Changing a nanobody against a Chloroflexota cyclase

The target is a cyclase from Chloroflexota, possibly a single domain of it: MNVKVIVSFEVEDWGHFKEKFDSFEPFRTEAGITANAHKQVGTANTVFIIGDAPSIEAFQAFSGSDAQAERMTSAGVKSAPNVVVLES

The starting binder is a 118-residue nanobody: QVQLVESGGGLVQAGGSLRLSCAASRSVLIFYNVGWYRQAPGKQRELVADIDTNGNTNYADSVKGRFTIARDNAKNTAYLQMNSLKPEDTAVYYCNAQGVFNPGKELWGQGTQVTVSS

Here is the predicted structure of the unmutated complex.
């Protein structure tokens, strides 16, 4: 079952995060995931990721992988993420 | 792979204190809920305390008021401060981390012995 995902967190620097996020697109594509990153209006570094995954299991396997955790850290994610997974 | 390493265990007299540390091998602990479990000989492993990624804590009734769990995401480490120790706290203490993105992803440390003498 396809799912829509919304993930939010604080980053050290939006510009650095966006550059890294865009460069990591091939890893998302390999996992069947599409996503876009948005900076919340009125904030310096609050980021929302809005995306789609082919299943909750695919989202969990990708987003919970050690490789993805390291990519998020290298992109400057500095707060606990909030995670919402929706039916779509 | 991310690994958890516990430290700070040892022998202490009743009424004493110990601080356990749980360090992750990668700077990714912000993506995990953290818990401390303990297992005494001949007993089932039991939850002692946990702390989620937002800092919300829960404690077993047997340790409330004596133990405090904390996390320091900048140091990639979680802590269990154990005060007013009793002989019945004697156990191997295990750090546990559960992924926020994947609740089925669970990490365990190898454990650290805490022995409380009367």
């Amino acid at each position: 079952m396809n799912v829509k995902v919304i993930v939010s967190f604080e980053v050290e620097d939006w510009g650095h995060f966006k550059e890294k996020f865009d460069s990591f697109e091939p890893f998302r594509t390999e996992a069947g995931i599409t996503a876009n990153a948005h900076k919340q209006v009125g904030t310096a570094n609050t980021v929302f990721i809005i995306g789609d995954a082919p299943s909750i299991e695919a989202f969990q396997a990708f987003s919970g992988s050690d490789a993805q955790a390291e990519r998020m850290t290298s992109a400057g994610v500095k707060s606990a993420p909030n995670v919402v997974v929706l039916e779509s | 792979q991310v690994q958890l390493v516990e430290s700070g265990g040892g022998l202490v007299q009743a009424g004493g204190s110990l601080r356990l540390s749980c360090a992750a091998s990668r700077s990714v602990l912000i993506f995990y809920n953290v818990g401390w479990y303990r297992q005494a000989p001949g007993k089932q492993r039991e939850l002692v305390a946990d702390i989620d990624t937002n800092g919300n804590t829960n404690y077993a009734d047997s340790v409330k008021g004596r133990f405090t769990i904390a996390r320091d995401n900048a140091k990639n480490t979680a802590y269990l401060q154990m005060n007013s120790l009793k002989p019945e706290d004697t156990a191997v203490y295990y750090c546990n981390a559960q992924g926020v993105f994947n609740p089925g992803k669970e990490l365990w440390g190898q454990g650290t012995q805490v022995t409380v003498s009367s």

Residues are numbered sequentially along each chain, with no antibody numbering scheme. The structures and outcomes described here all come from computational predictions assessed at the interface, and none is measured.

The site on the target spans helical residues between Phe59 and Thr73, a loop from Val77 to Pro81, and the strand residues Val7, Asn82 and Val83. From the binder's CDR1, Phe31 lies against target Ala69, Met72, Val77 and Pro81. From CDR3, Phe101 meets target Val7, Phe59, Ser63, Met72, Pro81 and Val83. Binder Arg26 and Lys105 form salt bridges with target Glu70 and Asp66, respectively, and Thr53 in CDR2 rests on target Ala80. Each round changes the working design, the best so far, and is compared with it.

The first round makes Val28Ile and Phe31Leu in CDR1, and the pair is predicted to be strongly damaging. Ile28 keeps valine's contacts with target Ala69 and Glu70 and adds Asp66. Leu31 still touches target Ala69, Met72 and Pro81 but falls short of Val77, while binder Phe101 loses target Val7 and Met72. The smaller leucine may underfill this hydrophobic surface, though the two changes cannot be separated.

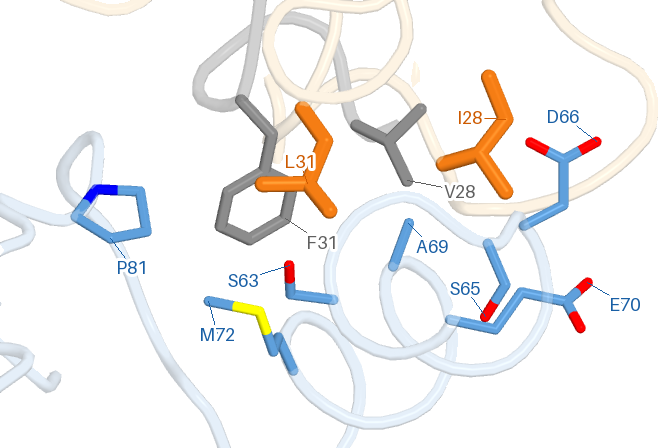
Phe31Leu and Val28Ile near target Asp66, Ala69, Glu70, Met72 and Pro81, with old side chains gray, new ones orange and target residues blue. Dashes in these pictures mark polar contacts in a single prediction; only those that persist from model to model count as bonds in the text.

Phe31Met comes next, alone, and its predicted effect is strongly negative. Like leucine, methionine misses target Val77, and binder Phe101 again loses target Val7 and Met72. Being hydrophobic is apparently not enough here. The broad, flat ring probably covers the surface and supports neighboring contacts in a way that a flexible chain cannot.

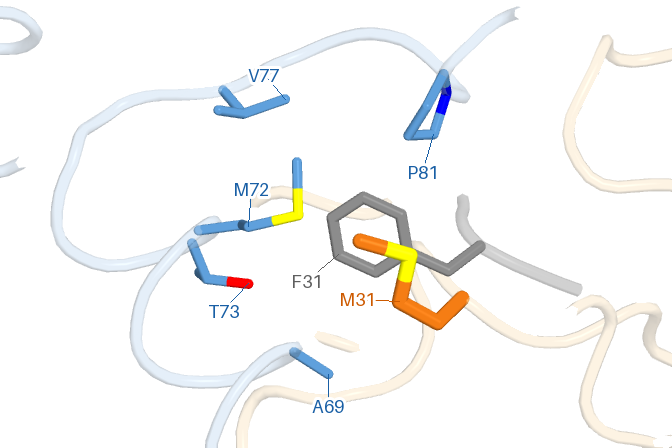
Phe31Met with target Ala69, Met72, Thr73, Val77 and Pro81.

In CDR3, Val100Ile with Asn102Val is predicted to be highly damaging. Ile100 settles onto target Pro81, which valine only grazed, and Val102 touches target Gln60 as asparagine did. Elsewhere, binder Phe31 loses target Val77 and Phe101 loses target Val7. The local contacts do not explain the result, although a branched, nonpolar residue at 102 might alter the loop's shape.

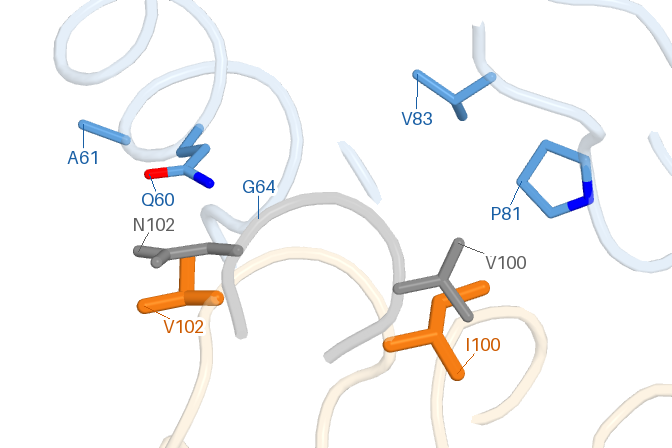
Val100Ile and Asn102Val with target Gln60, Gly64, Pro81 and Val83.

The next round pairs Asn54Arg in CDR2 with Val100Ile, and the predicted effect is positive. Asn54 scarcely reached target Ala80, whereas the longer arginine hydrogen-bonds to target Asn82. Ile100 again lies against the nonpolar ring of target Pro81. Binder Lys105 gives up a hydrogen bond to the backbone of target Gly64. Either new contact could account for the gain, and both changes enter the working design.

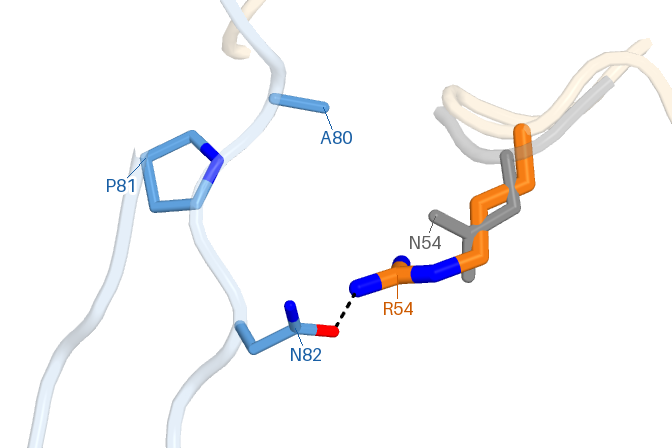
Asn54Arg with target Ala80, Pro81 and Asn82.

Phe101Ser, in CDR3, is predicted to be severely damaging. The ring occupied a largely hydrophobic pocket lined by target Val7, Phe59, Met72, Pro81 and Val83, while serine reaches only target Ser63. Binder Asn102 also comes away from target Gln60. A small polar side chain presumably leaves the pocket unfilled.

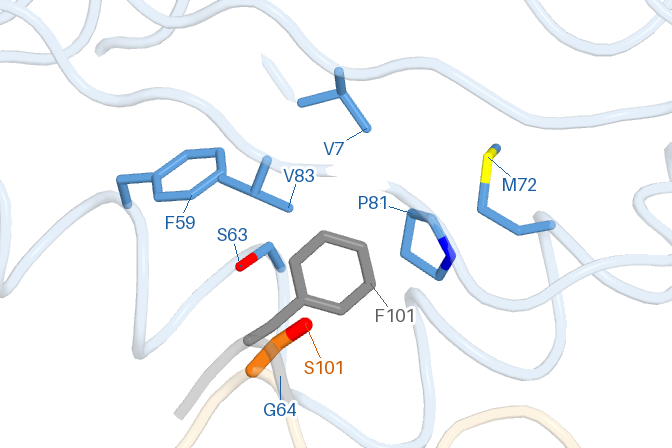
Phe101Ser with target Val7, Phe59, Ser63, Met72, Pro81 and Val83.

With Ile100Arg, the predicted effect is large and negative. Isoleucine lay against target Pro81, but the variant cannot be placed reliably on the target, so its contacts are unknown. A long, charged side chain is plausibly a poor match for the nonpolar surface of target Pro81 and Val83.

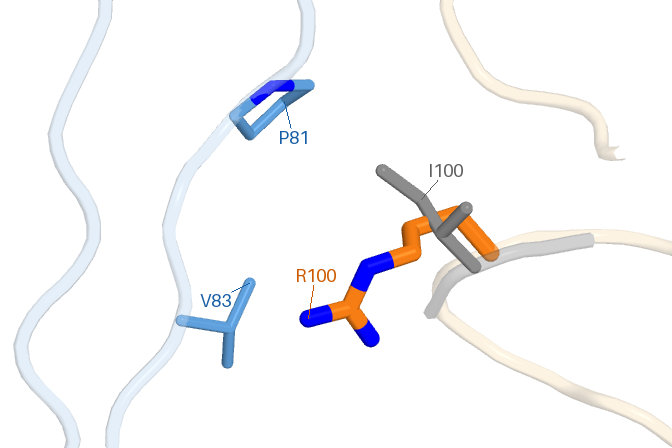
Ile100Arg with target Pro81 and Val83.

Back in CDR1, Phe31Pro and Tyr32Phe together are predicted to be very damaging. No trustworthy binding arrangement emerges. Proline removes the ring that covered target Ala69, Met72, Val77 and Pro81, and it constrains the backbone. Tyr32 only brushed target Asp66, so position 31 is the likelier cause, though this round does not isolate it.

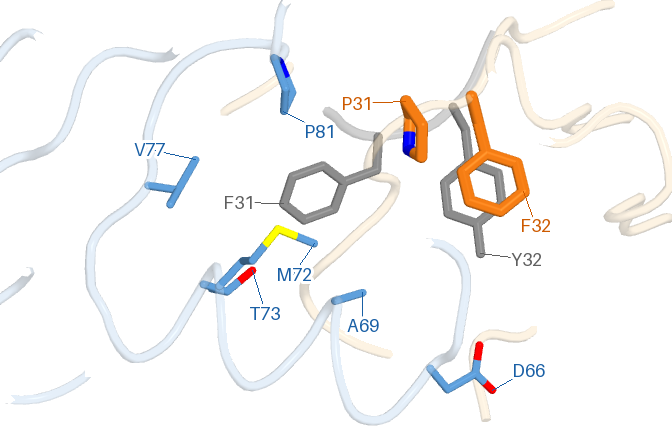
Phe31Pro and Tyr32Phe, laid onto the earlier design's pose, with target Asp66, Ala69, Met72, Val77 and Pro81.

Ser27Asn and Ile30Val, also in CDR1, are predicted to be tolerated, with essentially no net change. Asn27 keeps the hydrogen bond to target Thr73, which uses the binder's backbone and so need not depend on the side chain. The shorter Val30 trades target Val77 and Lys78 for Ser79. With nothing gained, the working design keeps Ser27 and Ile30.

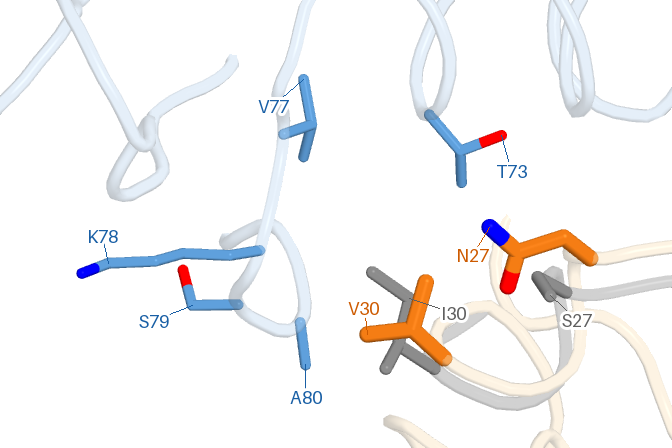
Ser27Asn and Ile30Val with target Thr73, Val77, Lys78 and Ser79.

For Phe101Tyr combined with Lys105Gly in CDR3, the predicted effect is heavily negative. The model finds no convincing placement for this variant. Tyrosine would bring a hydroxyl into the hydrophobic pocket around target Phe59 and Val83, and glycine cannot form lysine's salt bridge with target Asp66. Either or both could be responsible.

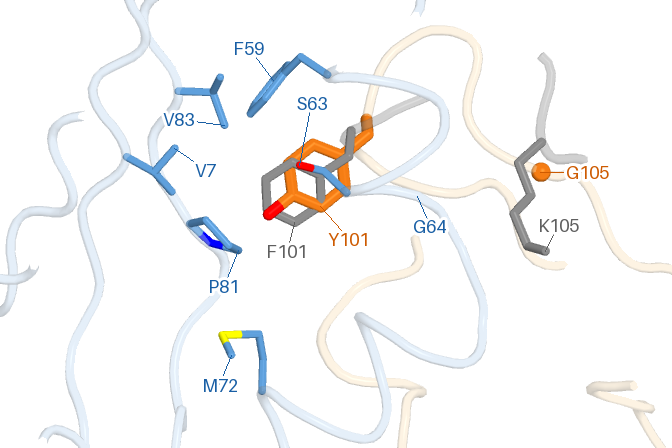
Phe101Tyr and Lys105Gly with target Phe59, Ser63, Gly64, Met72, Pro81 and Val83.

Gly99Asn, a single change in CDR3, is predicted to be advantageous. Glycine made no lasting contact, whereas asparagine rests against target Gly64, which binder Lys105 now touches too. Binder Phe101 loses target Val7 but keeps its other partners. A glycine on the target leaves backbone exposed, and a compact polar side chain may suit that surface. Asn99 joins Arg54 and Ile100 in the working design.

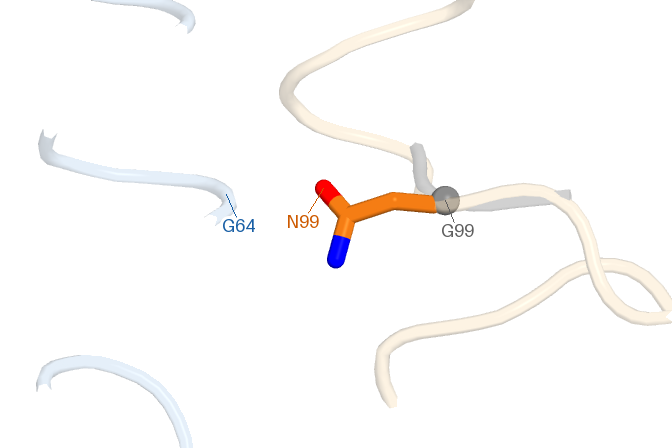
Gly99Asn with target Gly64.

Changing Ile100Asn and Asn102Gly together is predicted to be strongly damaging. Asn100 loses isoleucine's hold on target Pro81, and Gly102 only skims target Gln60, where asparagine sat firmly. Binder Phe101 also loses target Phe59. These two positions flank the ring and may help seat it, but their separate shares are unknown.

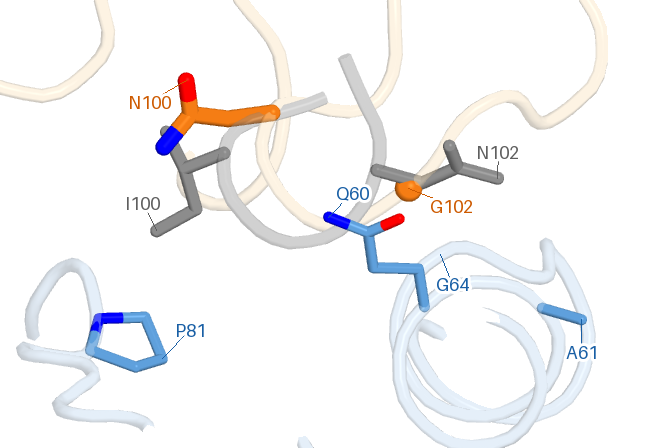
Ile100Asn and Asn102Gly with target Gln60, Ala61, Gly64 and Pro81.

Phe101Gly has a large negative predicted effect. Contacts with target Phe59, Met72, Pro81 and Val83 vanish, leaving faint ones with Gln60, Ser63 and Gly64. New hydrogen bonds from binder Tyr32 to target Asp66 and from binder Asn99 to the backbone of target Gly64 do not compensate. As with serine, the empty pocket is the likely reason.

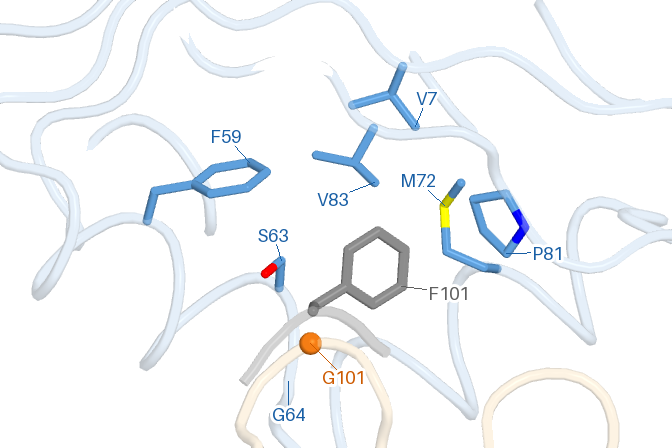
Phe101Gly with target Val7, Phe59, Ser63, Met72, Pro81 and Val83.

Asn99Leu is predicted to be highly damaging. Leucine touches target Gly64 just as asparagine did, but binder Lys105 loses that residue and binder Ile30 shifts from target Val77 to Ser79. These small differences hardly explain so large a drop. Since the two side chains are similar in size, asparagine's polarity or shape may be what matters.

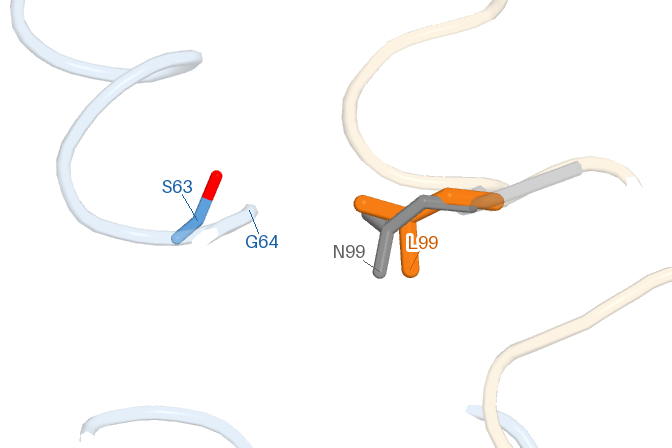
Asn99Leu with target Ser63 and Gly64.

In CDR1, Arg26Leu is predicted to be tolerated, leaving the design about level. Leucine still lies against target Glu70 but cannot form arginine's salt bridge. That bridge seems to add little, as is common for charge pairs exposed to water. The working design retains Arg26.

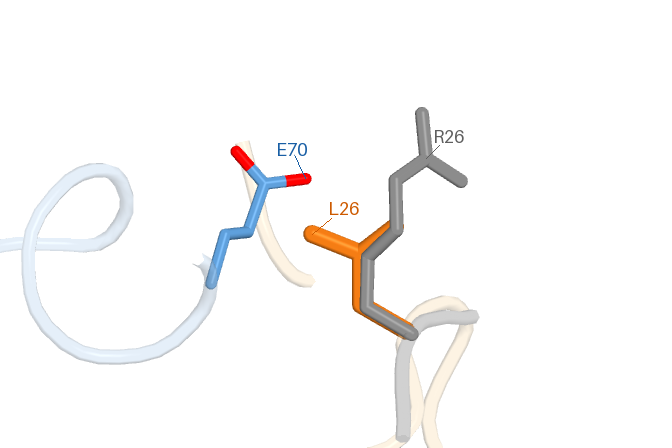
Arg26Leu with target Glu70.

Val28Ile in CDR1 and Thr53Ile in CDR2 together have a negative predicted effect. Each isoleucine keeps its predecessor's partner, target Ala69 for position 28 and target Ala80 for position 53. Binder Arg54 gains a hydrogen bond to the backbone of target Pro81, but binder Ile30 slides off target Val77 and Lys105 off target Gly64. The added bulk finds no new partner and may nudge the binder aside, though neither change can be singled out.

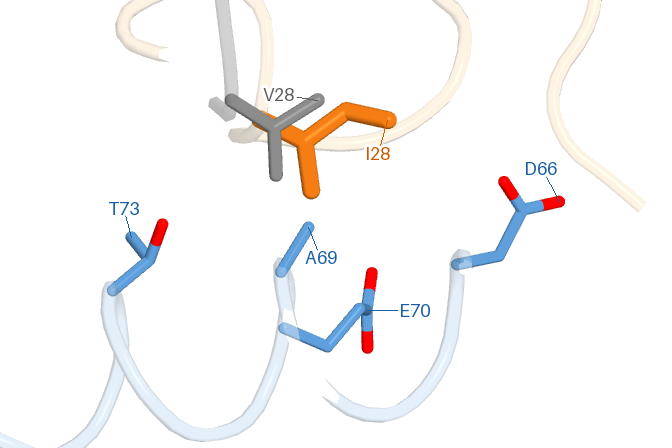
Val28Ile with target Asp66, Ala69, Glu70 and Thr73.

Thr53Trp with Lys105Asp is predicted to be severely damaging. Tryptophan extends threonine's contact with target Ala80 to Pro81 and Asn82. Asp105 loses the salt bridge with target Asp66 and barely reaches target Gly64. Putting a negative charge near the target's aspartate is a plausible cause, but the bulky tryptophan may also contribute.

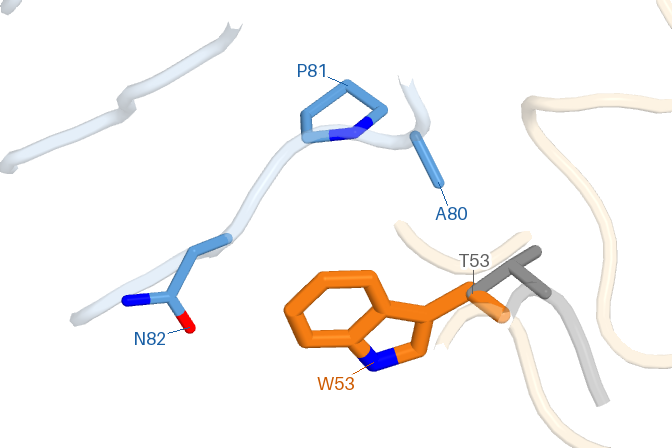
Thr53Trp with target Ala80, Pro81 and Asn82.

Arg54Gln, in CDR2, is predicted to be tolerated, with no clear gain or loss. Glutamine only grazes target Asn82, so arginine's hydrogen bond appears dispensable. This hints that Ile100 contributed to the earlier joint gain, without establishing it. Arg54 stays in the working design.

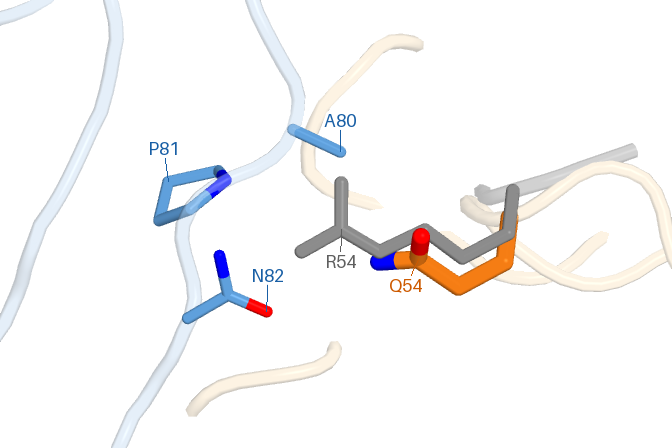
Arg54Gln with target Ala80, Pro81 and Asn82.

For Phe31Glu together with Arg54Ile, the predicted effect is strongly negative. The variant has no dependable modelled position on the target. Isoleucine cannot make the side-chain hydrogen bond to target Asn82, but glutamine lost that bond harmlessly. Suspicion therefore falls more on glutamate, which would put a charge against nonpolar target Ala69, Met72 and Pro81.

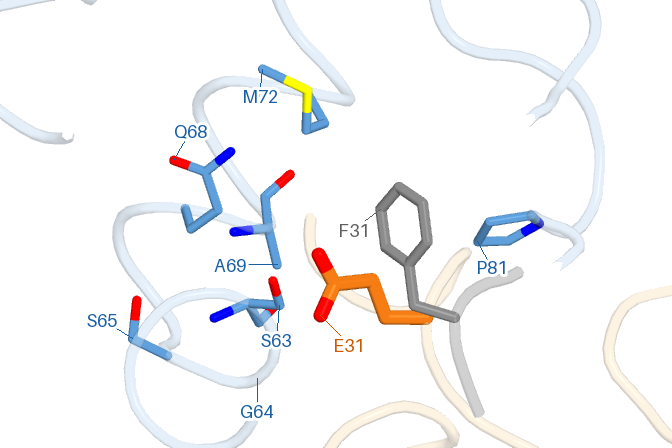
Phe31Glu with target Gln68, Ala69, Met72 and Pro81.

The best design overall carries Asn54Arg, Gly99Asn and Val100Ile. It is predicted to be far better than the starting nanobody, and its interface is modelled with confidence.

Its sequence is: QVQLVESGGGLVQAGGSLRLSCAASRSVLIFYNVGWYRQAPGKQRELVADIDTRGNTNYADSVKGRFTIARDNAKNTAYLQMNSLKPEDTAVYYCNAQNIFNPGKELWGQGTQVTVSS

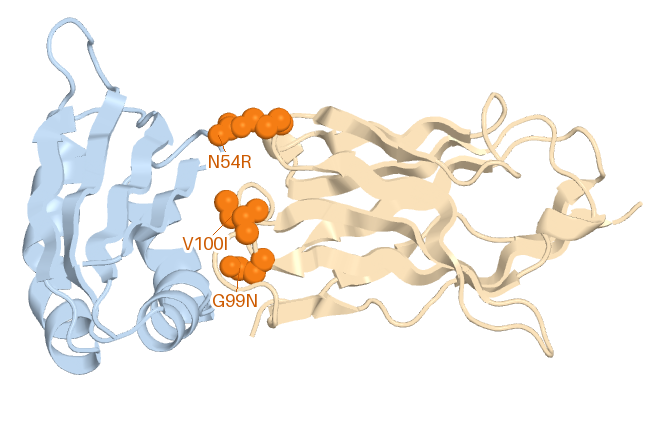
The whole final complex, with the target pale blue, the binder pale orange and side chains that differ from the start as orange spheres.

Against this target, the predictions favor phenylalanine at binder positions 31 and 101, on either side of target Met72 and Pro81. Phe31 also covers target Ala69 and Val77, while Phe101 reaches target Phe59 and Val83. Around them, the predictions favor a compact polar asparagine at 99 against target Gly64 and a nonpolar isoleucine at 100 against target Pro81. They also support keeping Asn102 by target Gln60 and a positive Lys105 by target Asp66, although these two were only changed alongside other residues. Positions 26 and 54 are more forgiving, as are 27 and 30 for the one modest pair of changes tried.

The predictions argue against smaller, flexible or charged replacements for either ring, against leucine at 99 and against arginine at 100. On weaker evidence from paired changes, they also discourage extra bulk at 28 and 53 and a negative charge at 105.